Engineer: The target is a translational machinery protein from Betaproteobacteria: MSHYHCVVWIDHREAHVIHFKPDDAEESIIHPKSKHKAHLHHKEGVIGPGKTPPDDKYNQEVADAIKDAGEILIVGPSTAKLELFKYLQKHAPAIAARVVSVETVDHPTDGQLLKFARRHFEADDRMRPQT

The starting design is a 76-residue minibinder: MSEAERLYREARRLLKNGASKEELKEFSERALRFRRELGIPSANANISEDDPGYLEELESFVYFAERFLKRYLESQ

Here is the predicted structure of the unmutated complex.
């Protein structure tokens, strides 16, 4: 129903959430609520991507920020984007169903991120019925 | 049959049967070319084959490509 689009750029330190429509955009930034003992989460020797346990509270905050979007694009430089999508599949399947893609994008400015997302959704919207 | 239909059937096969790294790479290159021909922008960041998440990212790509291709074919 809603044609409000959303893009999330996410790594393990912050998530940039932009909700947008053709002539308007709103941005927010989400950080893990605490330093939450990142150095405690099975961390001795487990530092690389994919080896860090998912931060469920962080992922839930992002889920809450995007829950009302009709179509969602998730991007990021490494594994946090996949961790978020897996979290959504498990804990918020209705939101996960609205994720159109998960793609690798390295540290864009918010302007670059919005421009990429607009182009992506403009192309996608040509392909499917709007109801 | 159309390229979209061939890609869709390949995506389903890869998801059902498990895929080698080479099969995933070949699929992603074909599917990205198809998306580019449709005007869908692709992420410009390179994913190194040495990245621990590389295979998972390729598998994720097949997952989303299958869903995209299904919608595309239903819209034709």
């Amino acid at each position: 129903m809603s044609h409000y689009h959303c893009v999330v750029w996410i790594d393990h330190r912050e998530a940039h959430v932009i909700h947008f429509k053709p002539d308007d955009a709103e941005e927010s930034i989400i950080h893990p609520k605490s330093k939450h003992k990142a150095h405690l989460h099975h961390k001795e020797g487990v530092i690389g991507p994919g080896k860090t346990p998912p931060d469920d509270k962080y992922n839930q905050e992002v889920a809450d920020a995007i829950k009302d979007a009709g179509e969602i694009l998730i991007v990021g430089p490494s594994t946090a984007k996949l961790e978020l999508f897996k979290y959504l599949q498990k804990h918020a399947p209705a939101i996960a169903a609205r994720v159109v893609s998960v793609e690798t994008v390295d540290h864009p400015t918010d302007g670059q991120l919005l421009k990429f997302a607009r182009r992506h959704f403009e192309a996608d919207d040509r392909m499917r019925p709007q109801t | 049959m159309s390229e979209a239909e061939r890609l869709y059937r390949e995506a389903r096969r890869l998801l059902k049967n498990g895929a080698s790294k080479e099969e995933l790479k070949e699929f992603s290159e074909r599917a990205l070319r198809f998306r580019r021909e449709l005007g869908i922008p692709s992420a410009n960041a390179n994913i190194s084959e040495d990245d621990p998440g590389y295979l998972e990212e390729l598998e994720s790509f097949v997952y989303f490509a299958e869903r995209f291709l299904k919608r595309y074919l239903e819209s034709q």

Where do they meet?

Analyst: The binder's second and third helices, and the loop between them, cover the target's strand S101 to T104 and nearby helices bearing K81, L82, F85 and F116 to D124. All structures and binding changes here come from computational predictions, with nothing measured.

Engineer: In the model, does mutating the binder to L38M/F64Y tighten or loosen the complex?

Analyst: It loosens it greatly, leaving no reliable pose. Binder L38 touches target M127, while F64 lies against target F85 and V99 to V102. That largely hydrophobic patch may not accept a hydroxyl, but either mutation could be responsible.

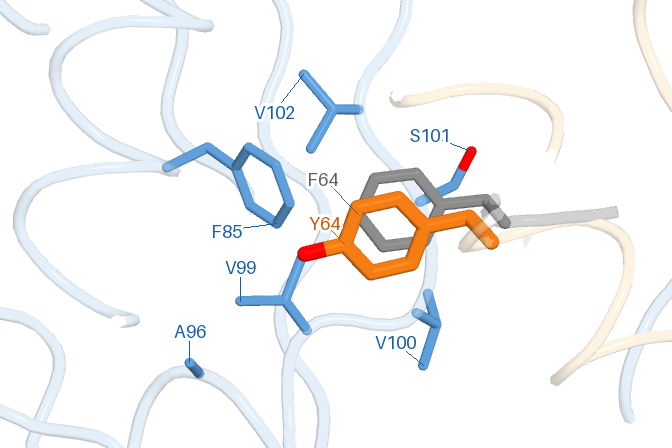
F64Y near target F85 and V99 to V102, with the old side chain gray, the new one orange and target residues blue. Dashes in these pictures mark polar contacts in a single prediction; some don't hold up in repeat predictions, and the text doesn't count them.

Engineer: True or false: A43H/R67V would outperform the working design, still our starting sequence.

Analyst: False, it is predicted to underperform. In the loop, histidine keeps a hydrogen bond to target E103 and trades alanine's contact with target T104 for F116. Valine drops R67's hydrogen bond to the backbone of target A97, a possible cost.

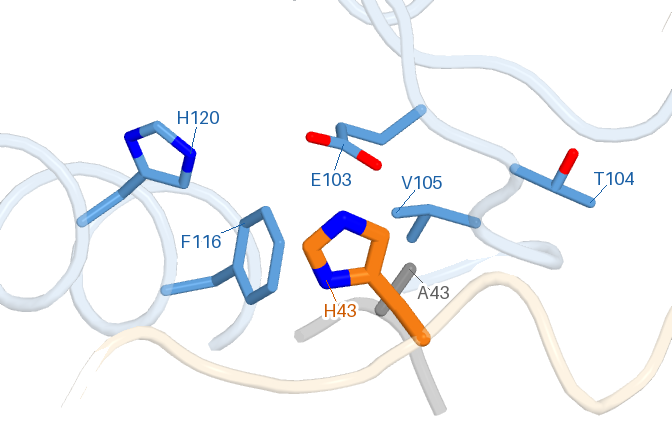
A43H beside target E103, T104 and F116.

Engineer: Is E57Q/F68H/S75N a poorer binder?

Analyst: No, it is predicted to be about equivalent, and is not kept. Along helix 3, Q57 replaces a salt bridge to target K81 with a hydrogen bond. H68 leaves target M127 to bond with the V100 backbone, and N75 shifts from target M127 to P129. These exchanges may balance out.

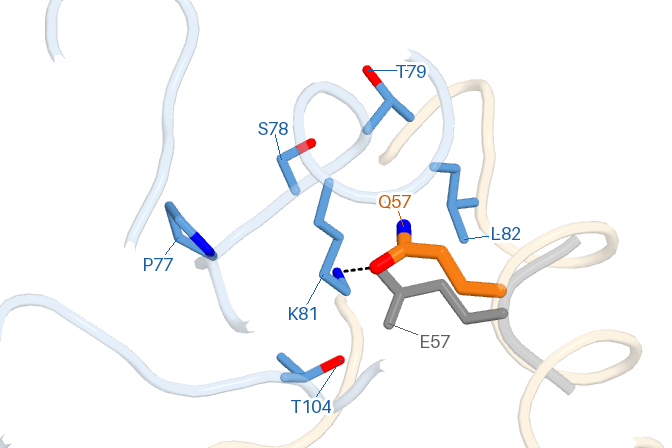
E57Q near target S78, K81 and L82.

Engineer: Does R35L/L38M/R71Y retain less affinity?

Analyst: Yes, far less in the prediction, with no dependable placement. Leucine cannot make R35's salt bridge from helix 2 to target E103. Removing R71 should ease repulsion from target R128, but any relief is insufficient.

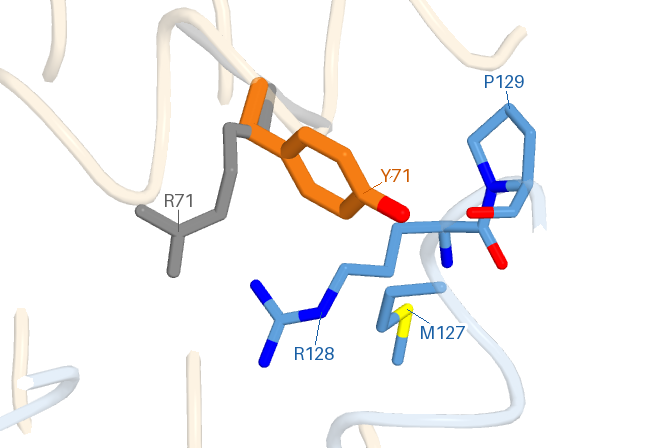
R71Y, overlaid on the earlier pose, near target M127, R128 and P129.

Engineer: Does P41L/A43G/F64V weaken or strengthen binding?

Analyst: It sharply weakens predicted binding, and the pose becomes uncertain. Binder P41 normally rests against target R119 and H120. Losing proline and adding glycine may slacken the loop, while valine probably underfills F64's patch.

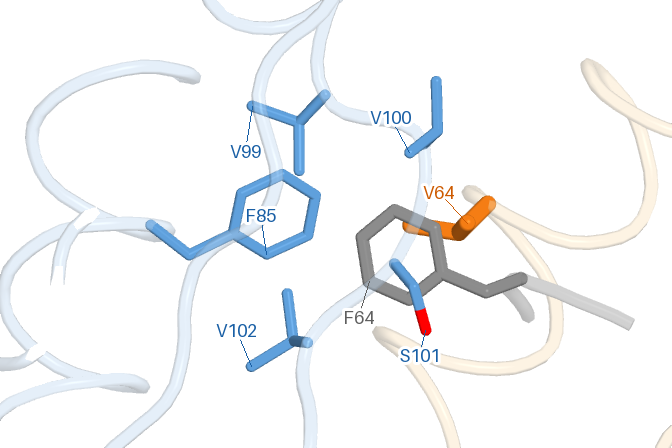
F64V facing target F85 and V99 to V102.

Engineer: Is I40L/A43L/E57H a gain in affinity?

Analyst: No, modelled affinity falls. Binder I40 sits against target H120 and A123, whereas leucine only grazes A123 and M127. L43 touches target E103 without the hydrogen bond, and H57 loses the bridge to target K81. Binder R35's salt bridge also disappears, so the damage seems distributed.

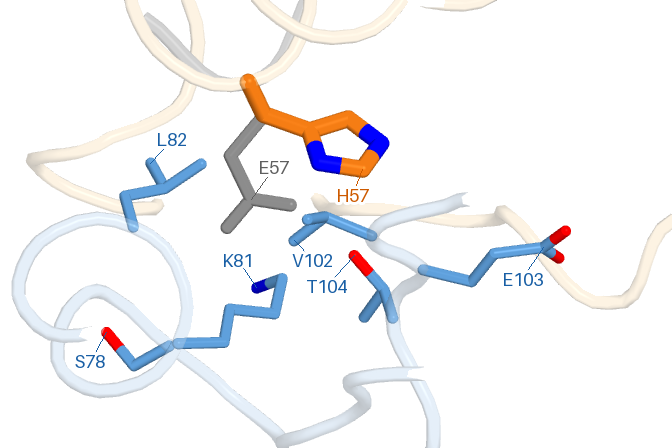
E57H near target K81, L82 and T104.

Engineer: Does P41D/F64Y/R71D tighten or loosen the complex?

Analyst: The modelled complex is far looser, with no trustworthy arrangement. Aspartate might seem suited to target R119 and R128, but it removes P41's ring and may put a like charge near target D124. F64Y recurs, again without being isolated.

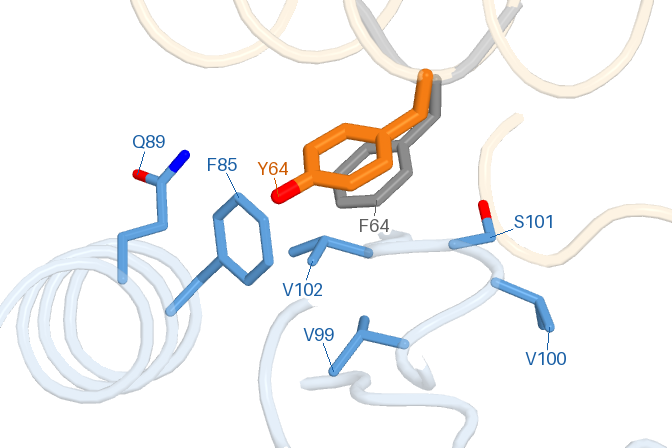
F64Y, overlaid on the earlier pose, beside target F85, Q89 and V99 to V102.

Engineer: True or false: L38M/I47E/Y72Q would beat the working design.

Analyst: False, it is predicted to fall far short, without a settled pose. Binder L38 and Y72 both contact target M127, and loop residue I47 contacts target T104. Making two of those side chains polar plausibly costs hydrophobic contact.

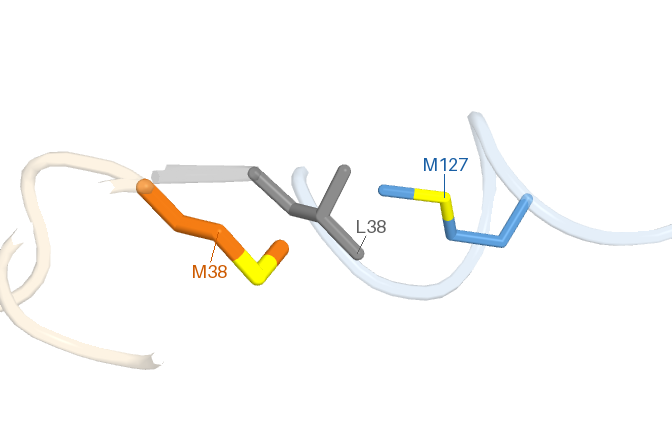
L38M, overlaid on the earlier pose, next to target M127.

Engineer: Is R35W/Y63A a poorer binder?

Analyst: Yes, much poorer by prediction, and it cannot be placed with confidence. Tryptophan offers target E103 no countercharge, and alanine removes the ring that meets target F85. Either loss could matter.

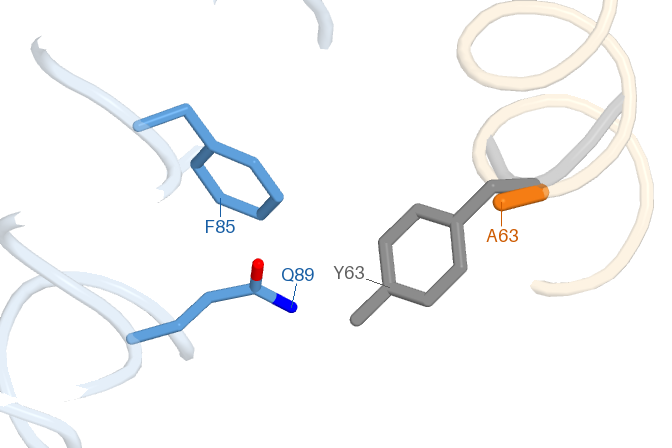
Y63A, overlaid on the earlier pose, near target F85 and Q89.

Engineer: Does E57D alone retain less affinity?

Analyst: No, predicted affinity is about the same. The shorter acid still pairs with target K81 and hydrogen-bonds to T104, though binder E56 slips off target L82. Either length seems to serve, and the working design stays.

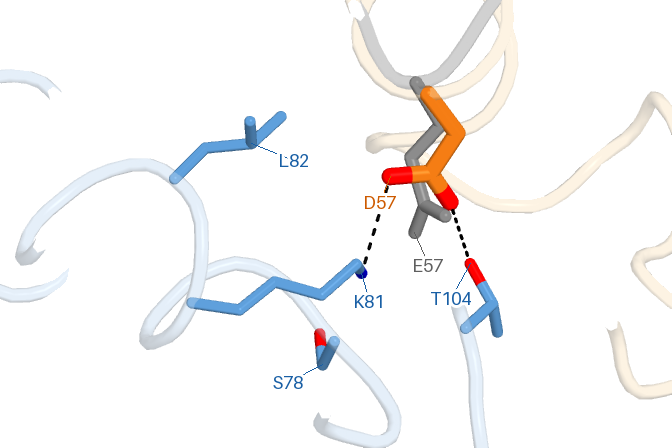
E57D with target K81, L82 and T104.

Engineer: Does I40K/E56Y weaken or strengthen binding?

Analyst: It weakens computed binding severely, and no convincing pose emerges. Lysine brings charge to isoleucine's place against target H120 and A123. Tyrosine forfeits E56's salt bridge from helix 3 to target K86. Their effects cannot be separated.

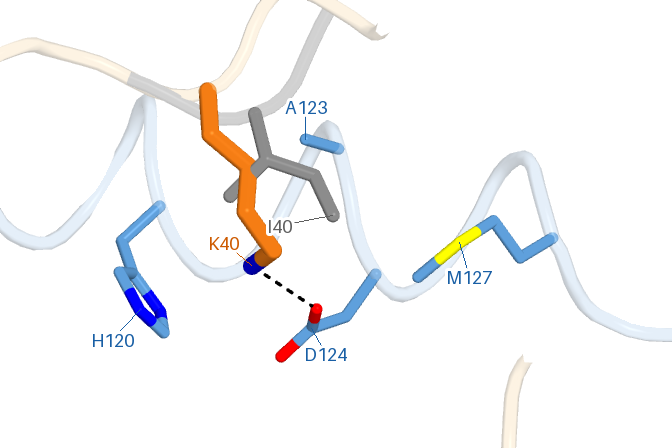
I40K near target H120, A123 and D124.

Engineer: Is A43P a gain-of-affinity mutation?

Analyst: Yes, predicted affinity improves, and this becomes the working design. Proline gives up alanine's backbone hydrogen bond to target E103 but rests against that residue. Binder N44 now touches target V105 and bonds to the D106 backbone, although binder I47 leaves target T104. Proline may hold the loop in a favorable shape.

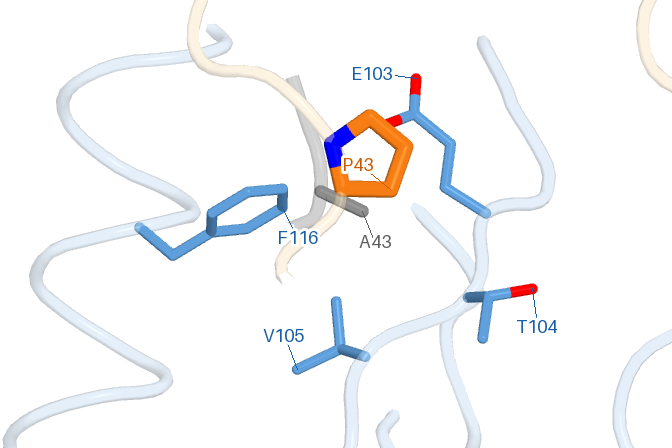
A43P beside target E103, T104 and V105.

Engineer: On that background, does I40H/E56L/R71K tighten or loosen the complex?

Analyst: It loosens it in the model. H40 gains a hydrogen bond to target D124 but loses contact with M127. L56 still touches target L82 but cannot pair with K86. Binder R71 bridges to target D124 in the working design, and lysine makes no lasting contact. Two lost bridges may outweigh the new bond.

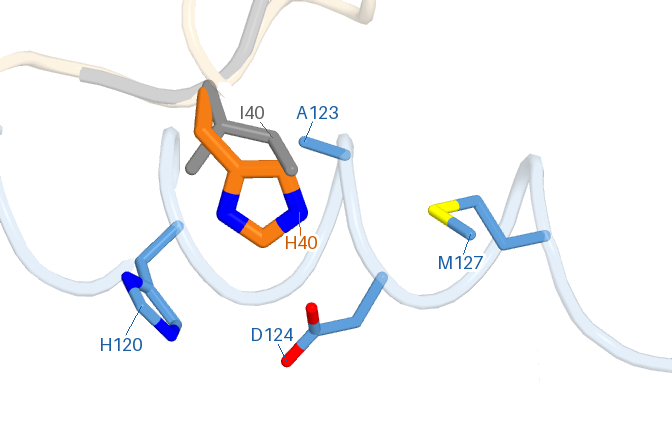
I40H among target H120, A123, D124 and M127.

Engineer: True or false: E57D/S60L would outperform the working design.

Analyst: True, according to the prediction, and both mutations carry forward. On helix 3, S60 only brushes target L82 and V102, whereas leucine nestles against F85 and V102. D57 keeps the bridge to target K81. Since E57D alone is neutral on the starting design, leucine's hydrophobic contact is the likelier cause, even though binder Y63 leaves target F85.

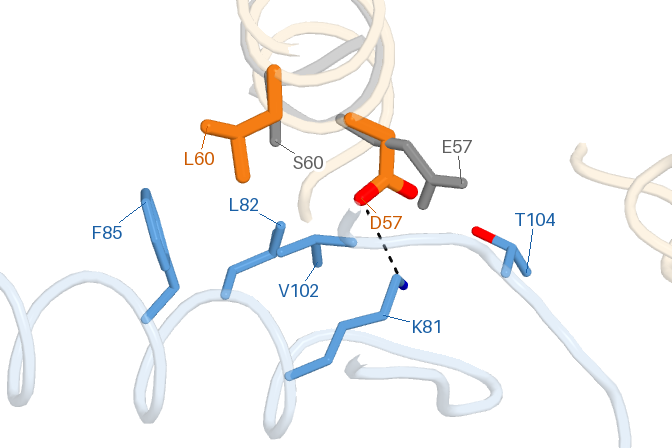
E57D and S60L with target K81, L82, F85 and V102.

Engineer: Is S42F/Y72H a poorer binder?

Analyst: Yes, it is predicted to be far poorer. Loop residue 42 only skims target F116 with either side chain, and H72 still meets target M127. Elsewhere, binder I40 loses target H120 and binder R71 loses target D124. The bulky phenylalanine may disturb the loop, though that is unproven.

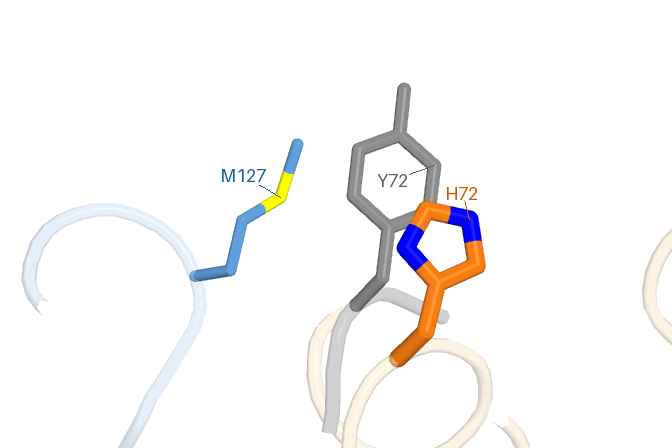
Y72H next to target M127.

Engineer: Does E37K/I47V/Y72H retain less affinity?

Analyst: No, it holds more in the model and becomes the working design. Position 37, on helix 2, has no persistent target contact before or after. V47 touches target T104 as isoleucine does, and H72 lets go of target M127. The contacts do not explain the gain, but Y72H is evidently tolerable here, which points toward S42F in the previous step.

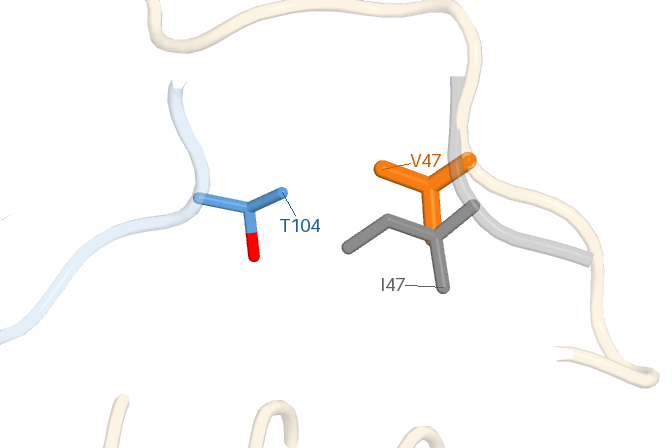
I47V against target T104.

Engineer: Which design is best overall?

Analyst: This last one, E37K/A43P/I47V/E57D/S60L/Y72H, has a confidently modelled interface and is predicted to bind far better than the start: MSEAERLYREARRLLKNGASKEELKEFSERALRFRRKLGIPSPNANVSEDDPGYLEDLELFVYFAERFLKRHLESQ

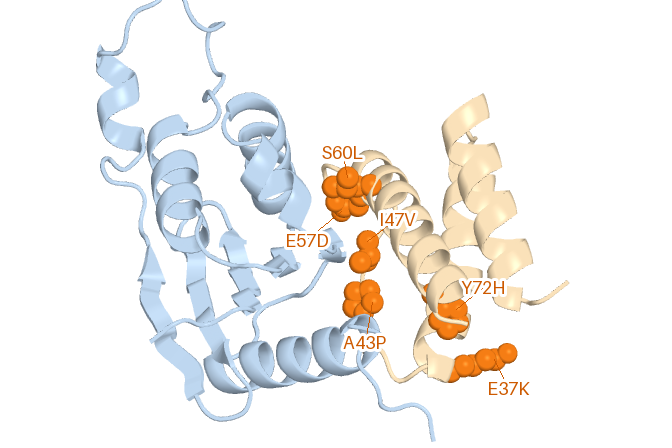
The final complex, with the target pale blue, the binder pale orange and side chains that differ from the start as orange spheres.

Engineer: So what does this target want from a binder?

Analyst: The predictions favor hydrophobic side chains, binder L60 and F64, against target F85 and V102. Around them they favor complementary charges: binder R35 with target E103, an acid at 57 with target K81, and binder R71 with target D124.

In the loop, they favor I40 and P41 against the target helix around H120, proline at 43, N44 hydrogen-bonding to target T104 and D106, and a branched nonpolar residue at 47. Proline at 43 is the only gain shown by a lone mutation.

They disfavor variants that replace R35, L38, I40, P41 or F64, or add bulk at 42, though each of those changes comes with other mutations, so individual blame remains uncertain.